# Minibinder edits against a YggS family pyridoxal phosphate enzyme

Target, from Paludicola sp. MB14-C6: MPCEKINYAESLGIDLLGENRVQEFLGKYENYSEKSEIHFIGGLQKNKVKYIIDKVSMIHSVDSVELAAEIDRRAGSHGLVKDILLEINIGGEESKGGIAPSELIETAKAVSGLENVRIRGLMTIPPVNCDEKYFASMQELFENSKQKYSFLSGMDTLSMGMSGDYATAVKYGSTLVRIGSGLFGYRNYSKI

Starting binder, 63 residues: MEIFGKNFSVRSLYFMFEVEGIPFFVPLKLLFPGAKSKYLNEEYLEKFYEIAKKIFKEIFEKF

Modelled complex:
């Protein structure tokens, strides 16, 4: 039973949950403990913000001023300030979402002018078989942005790293790594 | 031994584990309350991961 498992995890102090897809989240929402905090960690379309804005405390996948503005508008309607991470396309892969590194400051400056969002940090999903240089680049971007710009000095979250490279990501300052694993299977770091 | 990044804080390090379609965030200090940046290396993080795995195995076998 999902709610029994969620409640038991909460009793152990594991009270922060993620969600990847709006429709799946809404189908499960009544099963969550009221004490659990929920972050939306998957890609978010602008037209779906209204369904989750009052149910999640942070959105990790903000890749445009337009999406941030919709979050701002919906959060404002509820009297909320919504925490967000800006998603960076660190690898430059055209097929992936995310803000180009060269566009971060312009984007962040526009977003910082919105009254009902707060930039808490950056997120990236680097290329498969990620070279360590991408984590180093994210660390530099994160730290330089905090040092140079007062509207980013409060960032405390750098989300990067997965099953195969979490130790390297932490070496370069990751504060959140994302691990996929089977409950009863052998863990294999080469599979993602 | 390599010391992880100068701006690292063990208080804010989370591992997200996706277990049976549910993403759970586990702070390092929940399982390792004595953690300090000077202790962090790959072996230390692997120990954290293995303890977290055992906890989730217990949770999902119980119910």
């Amino acid at each position: 039973m999902p709610c029994e498992k969620i409640n038991y995890a909460e009793s152990l102090g594991i009270d922060l949950l993620g969600e990847n897809r709006v429709q799946e989240f809404l189908g499960k929402y009544e099963n969550y403990s009221e004490k659990s905090e929920i972050h939306f960690i998957g890609g978010l379309q602008k037209n779906k913000v209204k369904y989750i804005i009052d149910k999640v405390s942070m959105i990790h996948s903000v890749d445009s001023v337009e999406l941030a503005a919709e979050i701002d508008r919906r959060a404002g309607s509820h009297g909320l300030v919504k925490d967000i991470l800006l998603e960076i396309n660190i690898g430059g892969e055209e097929s992936k979402g995310g803000i180009a590194p060269s566009e971060l400051i312009e984007t962040a400056k526009a977003v910082s002018g919105l009254e009902n969002v707060r930039i808490r940090g950056l997120m990236t999903i680097p290329p498969v078989n990620c070279d360590e240089k991408y984590f180093a680049s994210m660390q530099e971007l994160f730290e330089n942005s905090k040092q140079k710009y007062s509207f980013l000095s409060g960032m405390d979250t750098l989300s990067m790293g997965m099953s195969g490279d979490y130790a390297t990501a932490v070496k370069y300052g990751s504060t959140l790594v994302r691990i996929g694993s089977g409950l009863f299977g052998y863990r294999n770091y080469s599979k993602i | 031994m390599e010391i992880f990044g100068k701006n690292f804080s063990v208080r804010s390090l989370y591992f997200m584990f996706e277990v049976e379609g549910i993403p759970f965030f586990v702070p390092l200090k929940l399982l390792f309350p004595g953690a300090k940046s000077k202790y962090l290396n790959e072996e230390y993080l692997e120990k954290f991961y293995e303890i977290a795995k055992k906890i989730f195995k217990e949770i999902f076998e119980k119910f």

The binder's first strand pairs with the target backbone at T175, V177 and I179, and its second at L16 and G18. Its helix reaches the target's Y166–V170 patch, L183, F184 and the helix bearing K5, Y8 and A9.

All structures and binding outcomes here are computed, not measured. Each variant is compared with the parent sequence, the best design so far, and edited positions always belong to the binder.

## 1. Positions 17, 25, 30 and 63

The edits are F to L at position 17, F to A at 25, L to E at 30 and F to E at 63. F17 touches target I179, while F25 lies against target L16–G18, H39, H60 and L176. L30 meets target G13, and F63 meets target E4, K5 and Y8.

Predicted affinity falls sharply, and no reliable bound arrangement emerges. Removing so much hydrophobic surface is the likely cause, though no single edit can be blamed.

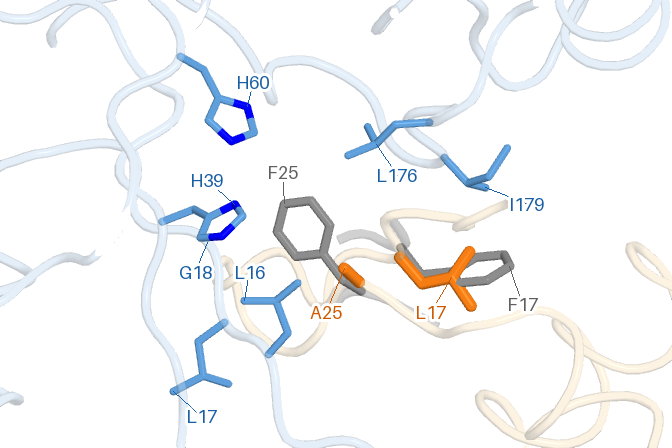
F to A at 25 and F to L at 17 near target L16, H39, H60, L176 and I179, with old side chains gray, new ones orange and target residues blue. Each close-up shows one of several predicted models, with close polar atoms joined by dashes; the text goes by what most predictions agree on, which may be fewer bonds.

## 2. Positions 4 and 7

This variant has F to K at position 4 and N to Q at 7. F4 rests on target V170 and K171, while N7 has no stable partner.

The pair hurts predicted binding. Neither new residue holds a contact, and binder E18 loses its backbone hydrogen bond to target I179. Lysine may be a poor match for a nonpolar spot beside another lysine.

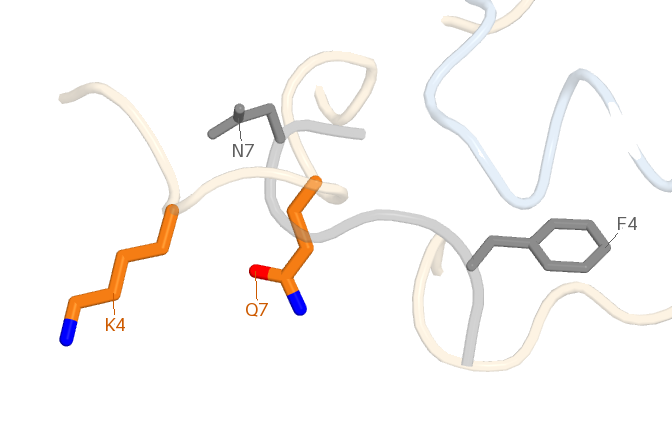
F to K at 4 and N to Q at 7, with the old binder overlaid on the new pose and no target residue near enough to draw.

## 3. Positions 13, 20 and 58

Here the edits are L to I at position 13, E to S at 20 and E to P at 58. L13 contacts target V170 and T175, E20 forms a salt bridge with target K5, and E58 grazes target Y8.

The modeled complex is destabilized, and the binder shifts. I13 keeps the same partners, S20 hydrogen-bonds to target K5 and F184, and P58 leans on target Y8. The lost charge pair may matter, as may proline's tendency to disrupt a helix.

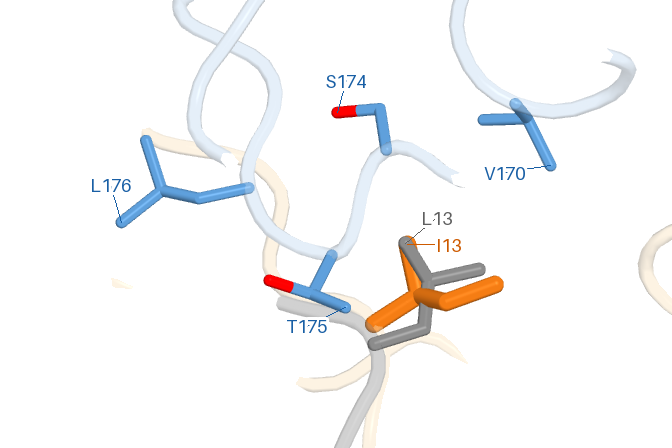
L to I at 13 beside target V170, S174, T175 and L176.

## 4. Positions 13, 14, 49 and 58

This variant combines L to K at position 13, Y to A at 14, Y to F at 49 and E to D at 58. L13 covers target V170 and T175, and the side chains of Y14, Y49 and E58 reach target L16, I179 and Y8, respectively.

Predicted binding drops steeply, and the pose moves. K13 trades its packing for a hydrogen bond to the target S174 backbone, and A14 keeps the strand pairing but loses target L16. F49 adds target Y166 and D58 hydrogen-bonds to target Y8, which apparently cannot offset the lost packing along the strand.

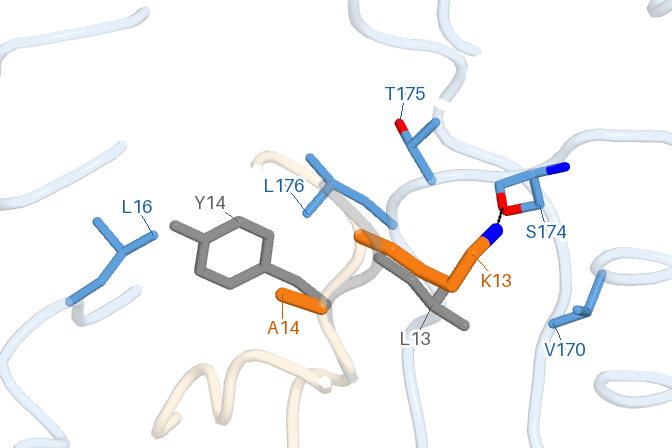
Y to A at 14 and L to K at 13 near target L16, V170, S174 and T175.

## 5. Positions 2, 24 and 49

The edits are E to R at position 2, F to Y at 24 and Y to V at 49. E2 has no lasting target contact, F24 sits on target A9, I14 and L17, and Y49 touches target I179.

Together they improve predicted binding, and this variant becomes the parent sequence. R2 stays free, Y24 keeps the same partners, and V49 meets target Y166 in a shifted pose. The smaller residue at 49 may let the helix settle differently, but the contacts give no clear explanation.

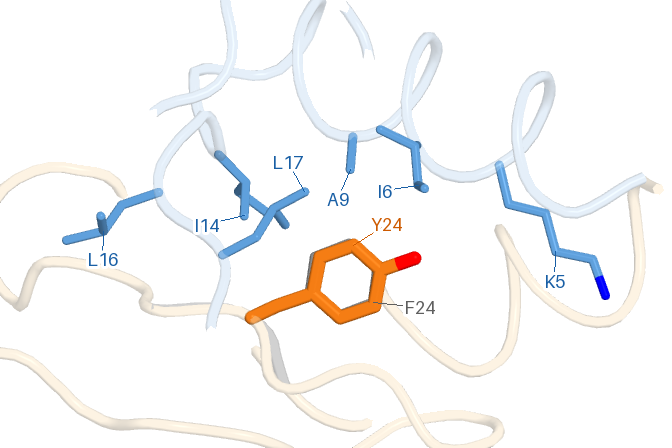
F to Y at 24 among target I6, A9, I14 and L17.

## 6. Positions 14, 16, 23 and 46

This variant carries Y to K at position 14, M to I at 16, P to Y at 23 and E to D at 46. Y14 touches target L16, M16 touches target I41 and R178, P23 touches target G18 and I41, and E46 brushes target Y166.

The result is probably a better binder by prediction, and all four edits are carried forward. K14 still reaches target L16, I16 lies on target L176 and R178, Y23 adds target N20, and D46 hydrogen-bonds to target Y166. Isoleucine and tyrosine both suit strands and may steady the paired backbones, though the credit cannot be divided.

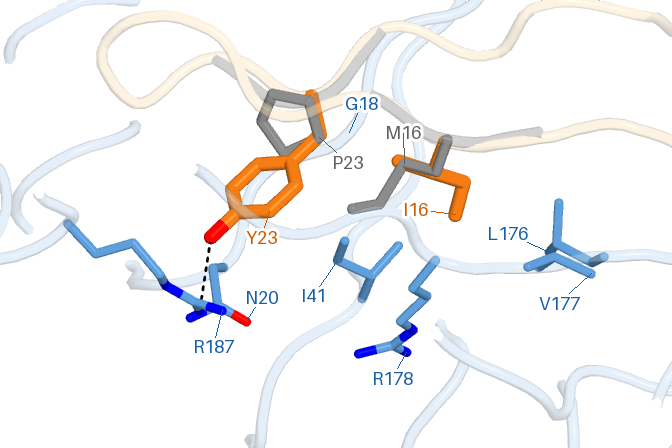
P to Y at 23 and M to I at 16 near target G18, N20, I41, L176 and R178.

## 7. Positions 17, 42 and 59

The edits are F to Q at position 17, E to K at 42 and I to T at 59. F17 now contacts target I179 and L183, E42 meets target A167, and I59 spans target K5, Y8 and A9.

Predicted affinity falls far below that of the parent sequence. K42 keeps its partner, but Q17 hardly reaches target I179 and T59 retains only target Y8. Smaller, more polar side chains probably cover these nonpolar surfaces poorly.

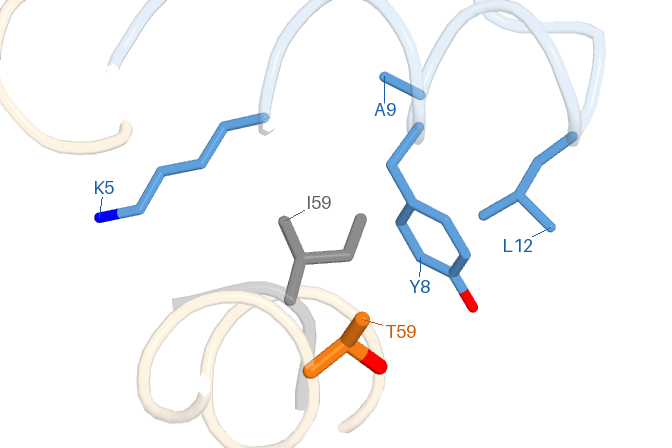
I to T at 59 beside target K5, Y8, A9 and L12.

## 8. Positions 15, 23, 40 and 46

This variant has F to Y at position 15, Y to R at 23, L to M at 40 and D to N at 46. F15 sits against target Y166, V177 and I179, and Y23 against target G18, N20 and I41. L40 grazes target V170, and D46 hydrogen-bonds to target Y166.

These edits hurt predicted binding. Y15 and N46 keep their contacts, while M40 has none. R23 gains a salt bridge with target E19 but lies near the like-charged target K28. That repulsion, or burial of the Y15 hydroxyl, could explain the loss.

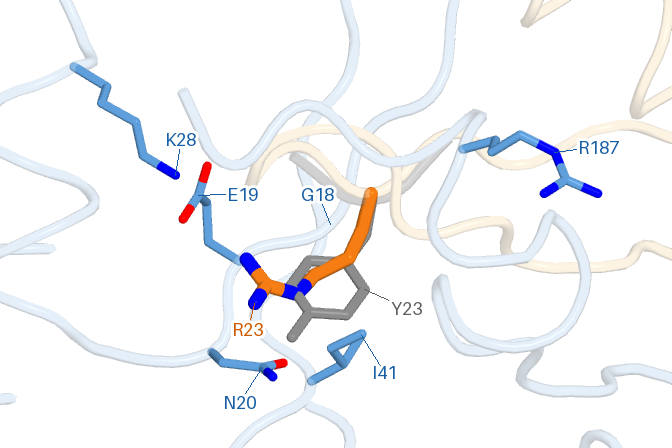
Y to R at 23 near target G18, E19, N20, K28 and I41.

## 9. Positions 8, 24 and 59

Here the edits are F to E at position 8, Y to K at 24 and I to V at 59. F8 rests on target D156 and T175, Y24 on target A9, I14 and L17, and I59 on target K5, Y8 and A9.

The modeled complex is strongly destabilized. E8 disengages, perhaps repelled by target D156. K24 loses target A9, and V59 holds only target Y8. Thinner packing on this target helix and a charge in its hydrophobic patch are plausible causes.

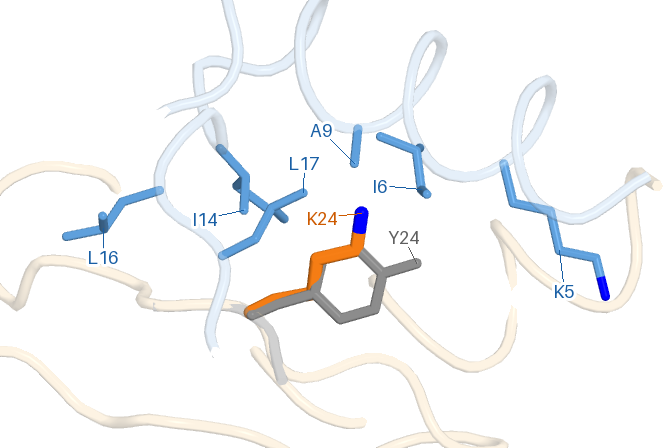
Y to K at 24 among target K5, A9, I14 and L17.

## 10. Positions 8, 19, 24 and 46

This variant combines F to L at position 8, V to L at 19, Y to W at 24 and D to P at 46. F8 touches target D156 and T175, V19 touches target F184, Y24 covers target A9, I14 and L17, and D46 bonds to target Y166.

Predicted binding stays level, so the parent sequence is retained. L8 adds target F142, L19 keeps target F184, and W24 extends to target K5 and I6. P46 gives up the hydrogen bond. Gains and losses may cancel, but a larger ring appears to fit at 24.

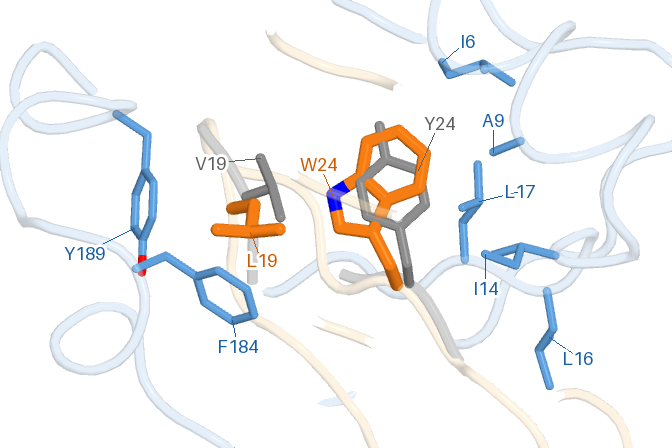
Y to W at 24 and V to L at 19 near target I6, A9, I14, L17 and F184.

## 11. Positions 23 and 62

The edits are Y to Q at position 23 and K to D at 62. Y23 lies on target G18, N20 and I41, while K62 only skims target Y8.

The change is neutral for predicted binding and is not kept. Q23 preserves the backbone bond to target G18 and hydrogen-bonds to target N20, while D62 has no stable contact. Position 23 seems not to require a ring.

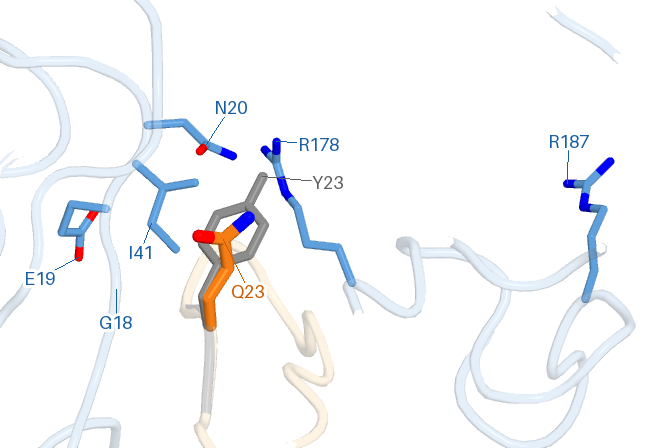
Y to Q at 23 beside target G18, N20 and I41.

## 12. Positions 2 and 8

This variant has R to E at position 2 and F to V at 8. R2 has no regular partner, and F8 contacts target D156 and T175.

The prediction points to a neutral change, and the parent sequence stays. E2 forms a salt bridge with target K171, and V8 moves to target V170. This loop seems able to rearrange with little net effect.

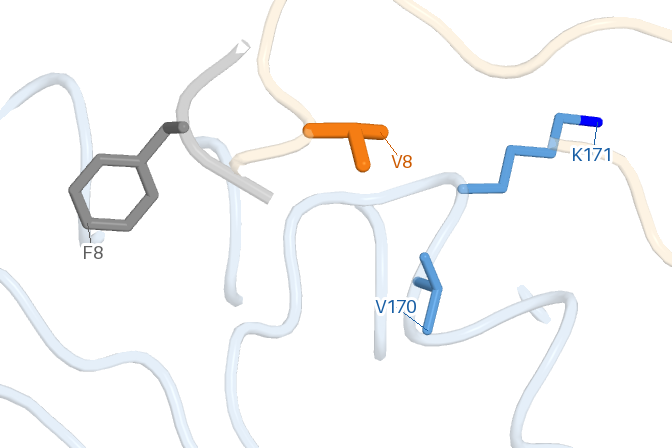
F to V at 8 near target V170 and K171, with the old binder overlaid on the new pose.

## 13. Positions 15, 18, 45 and 62

The edits are F to V at position 15, E to M at 18, L to G at 45 and K to V at 62. F15 contacts target Y166, V177 and I179, and L45 contacts target Y166, A167 and V170. E18 meets target S181, and K62 grazes target Y8.

Predicted affinity falls sharply. V15 loses target Y166 and G45 scarcely reaches it. M18 only brushes the target's I179–F184 stretch, and V62 has no steady partner. The edits at 15 and 45 probably hollow out the packing around target Y166, and glycine may also loosen the helix.

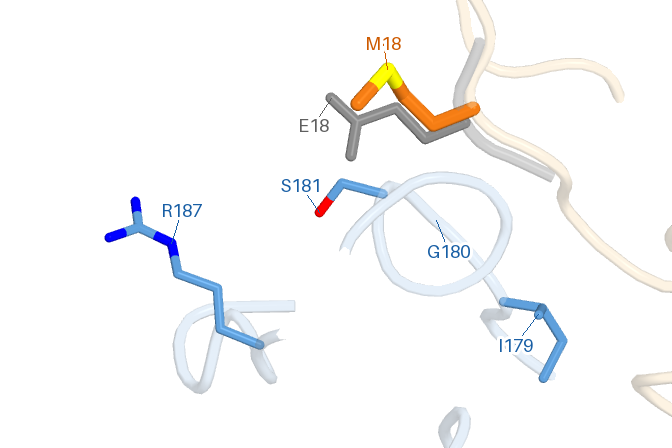
E to M at 18 beside target I179, G180 and S181.

## 14. Positions 4 and 12

This variant carries F to L at position 4 and S to R at 12. F4 has no stable contact in the parent sequence, and S12 lightly touches target D156 and T175.

The pair helps predicted binding, and both edits are kept. L4 grazes target Q139 and K171. R12 lies against target T175 and forms a salt bridge with target D156, despite the nearby positive charge of target R120. Binder N7 also gains a hydrogen bond to target E143, so better anchoring of the whole loop is a likely reason.

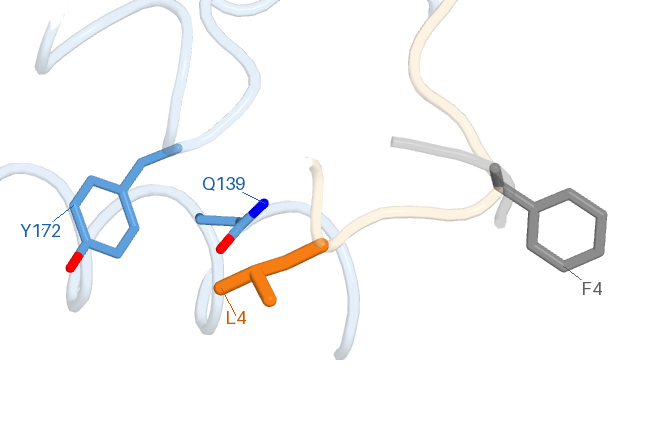
F to L at 4 near target Q139 and Y172, with the old binder overlaid on the new pose.

## 15. Positions 4, 12, 17 and 49

The edits are L to N at position 4, R to F at 12, F to M at 17 and V to A at 49. L4 skims target Q139 and K171, and R12 pairs with target D156. F17 touches target I179, and V49 touches target Y166.

The modeled complex is greatly destabilized. N4 disengages, F12 keeps only target T175, and binder N7 loses target E143 and K146. M17 still meets target I179, but A49 hardly reaches target Y166. Losing the loop's anchors probably compounds the weaker packing.

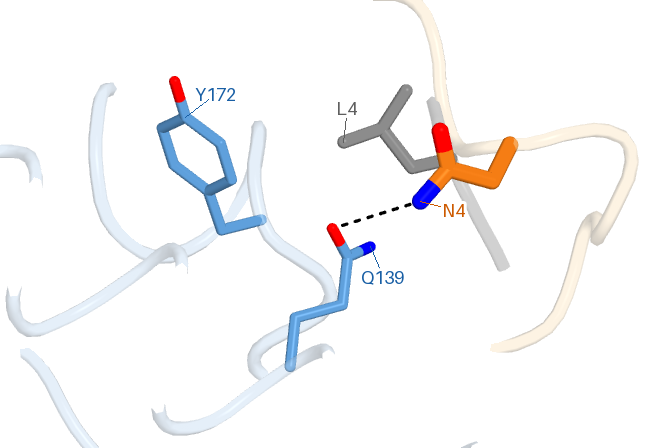
L to N at 4 near target Q139 and Y172.

## What this target wants

The best design is variant 14, which includes the edits of variants 5 and 6. Its modeled interface is confident, and it is predicted to bind far better than the starting design.

Final sequence: MRILGKNFSVRRLKFIFEVEGIYYFVPLKLLFPGAKSKYLNEEYLDKFVEIAKKIFKEIFEKF

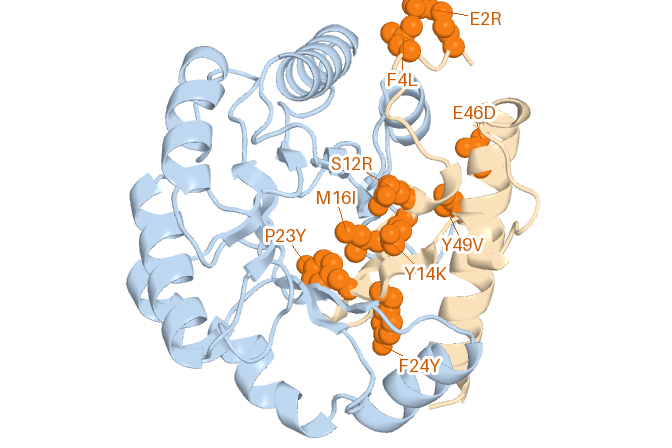
The final complex, with the target pale blue, the binder pale orange and side chains that differ from the start as orange spheres.

The predictions favor two binder strands paired with target T175–I179 and L16–G18, backed by large hydrophobic side chains. These include binder L13, F15, I16, F17 and F25, with an aromatic ring at 24 over target A9, I14 and L17. On the binder helix, they favor L45 and V49 against target Y166, and I59 against target K5, Y8 and A9. Most edits come in groups, so these individual preferences remain inferences.

At the edges, the favored design pairs binder R12 with target D156 and binder E20 with target K5. Position 23 accepts tyrosine or glutamine, position 8 accepts several nonpolar residues, and position 2 tolerates either charge.

The predictions argue against replacing F17, shrinking the side chains at 15, 25, 45 or 59, and putting charges at 8, 13 or 24. A new salt bridge alone does not ensure better predicted binding, as the variants carrying E2 and R23 show.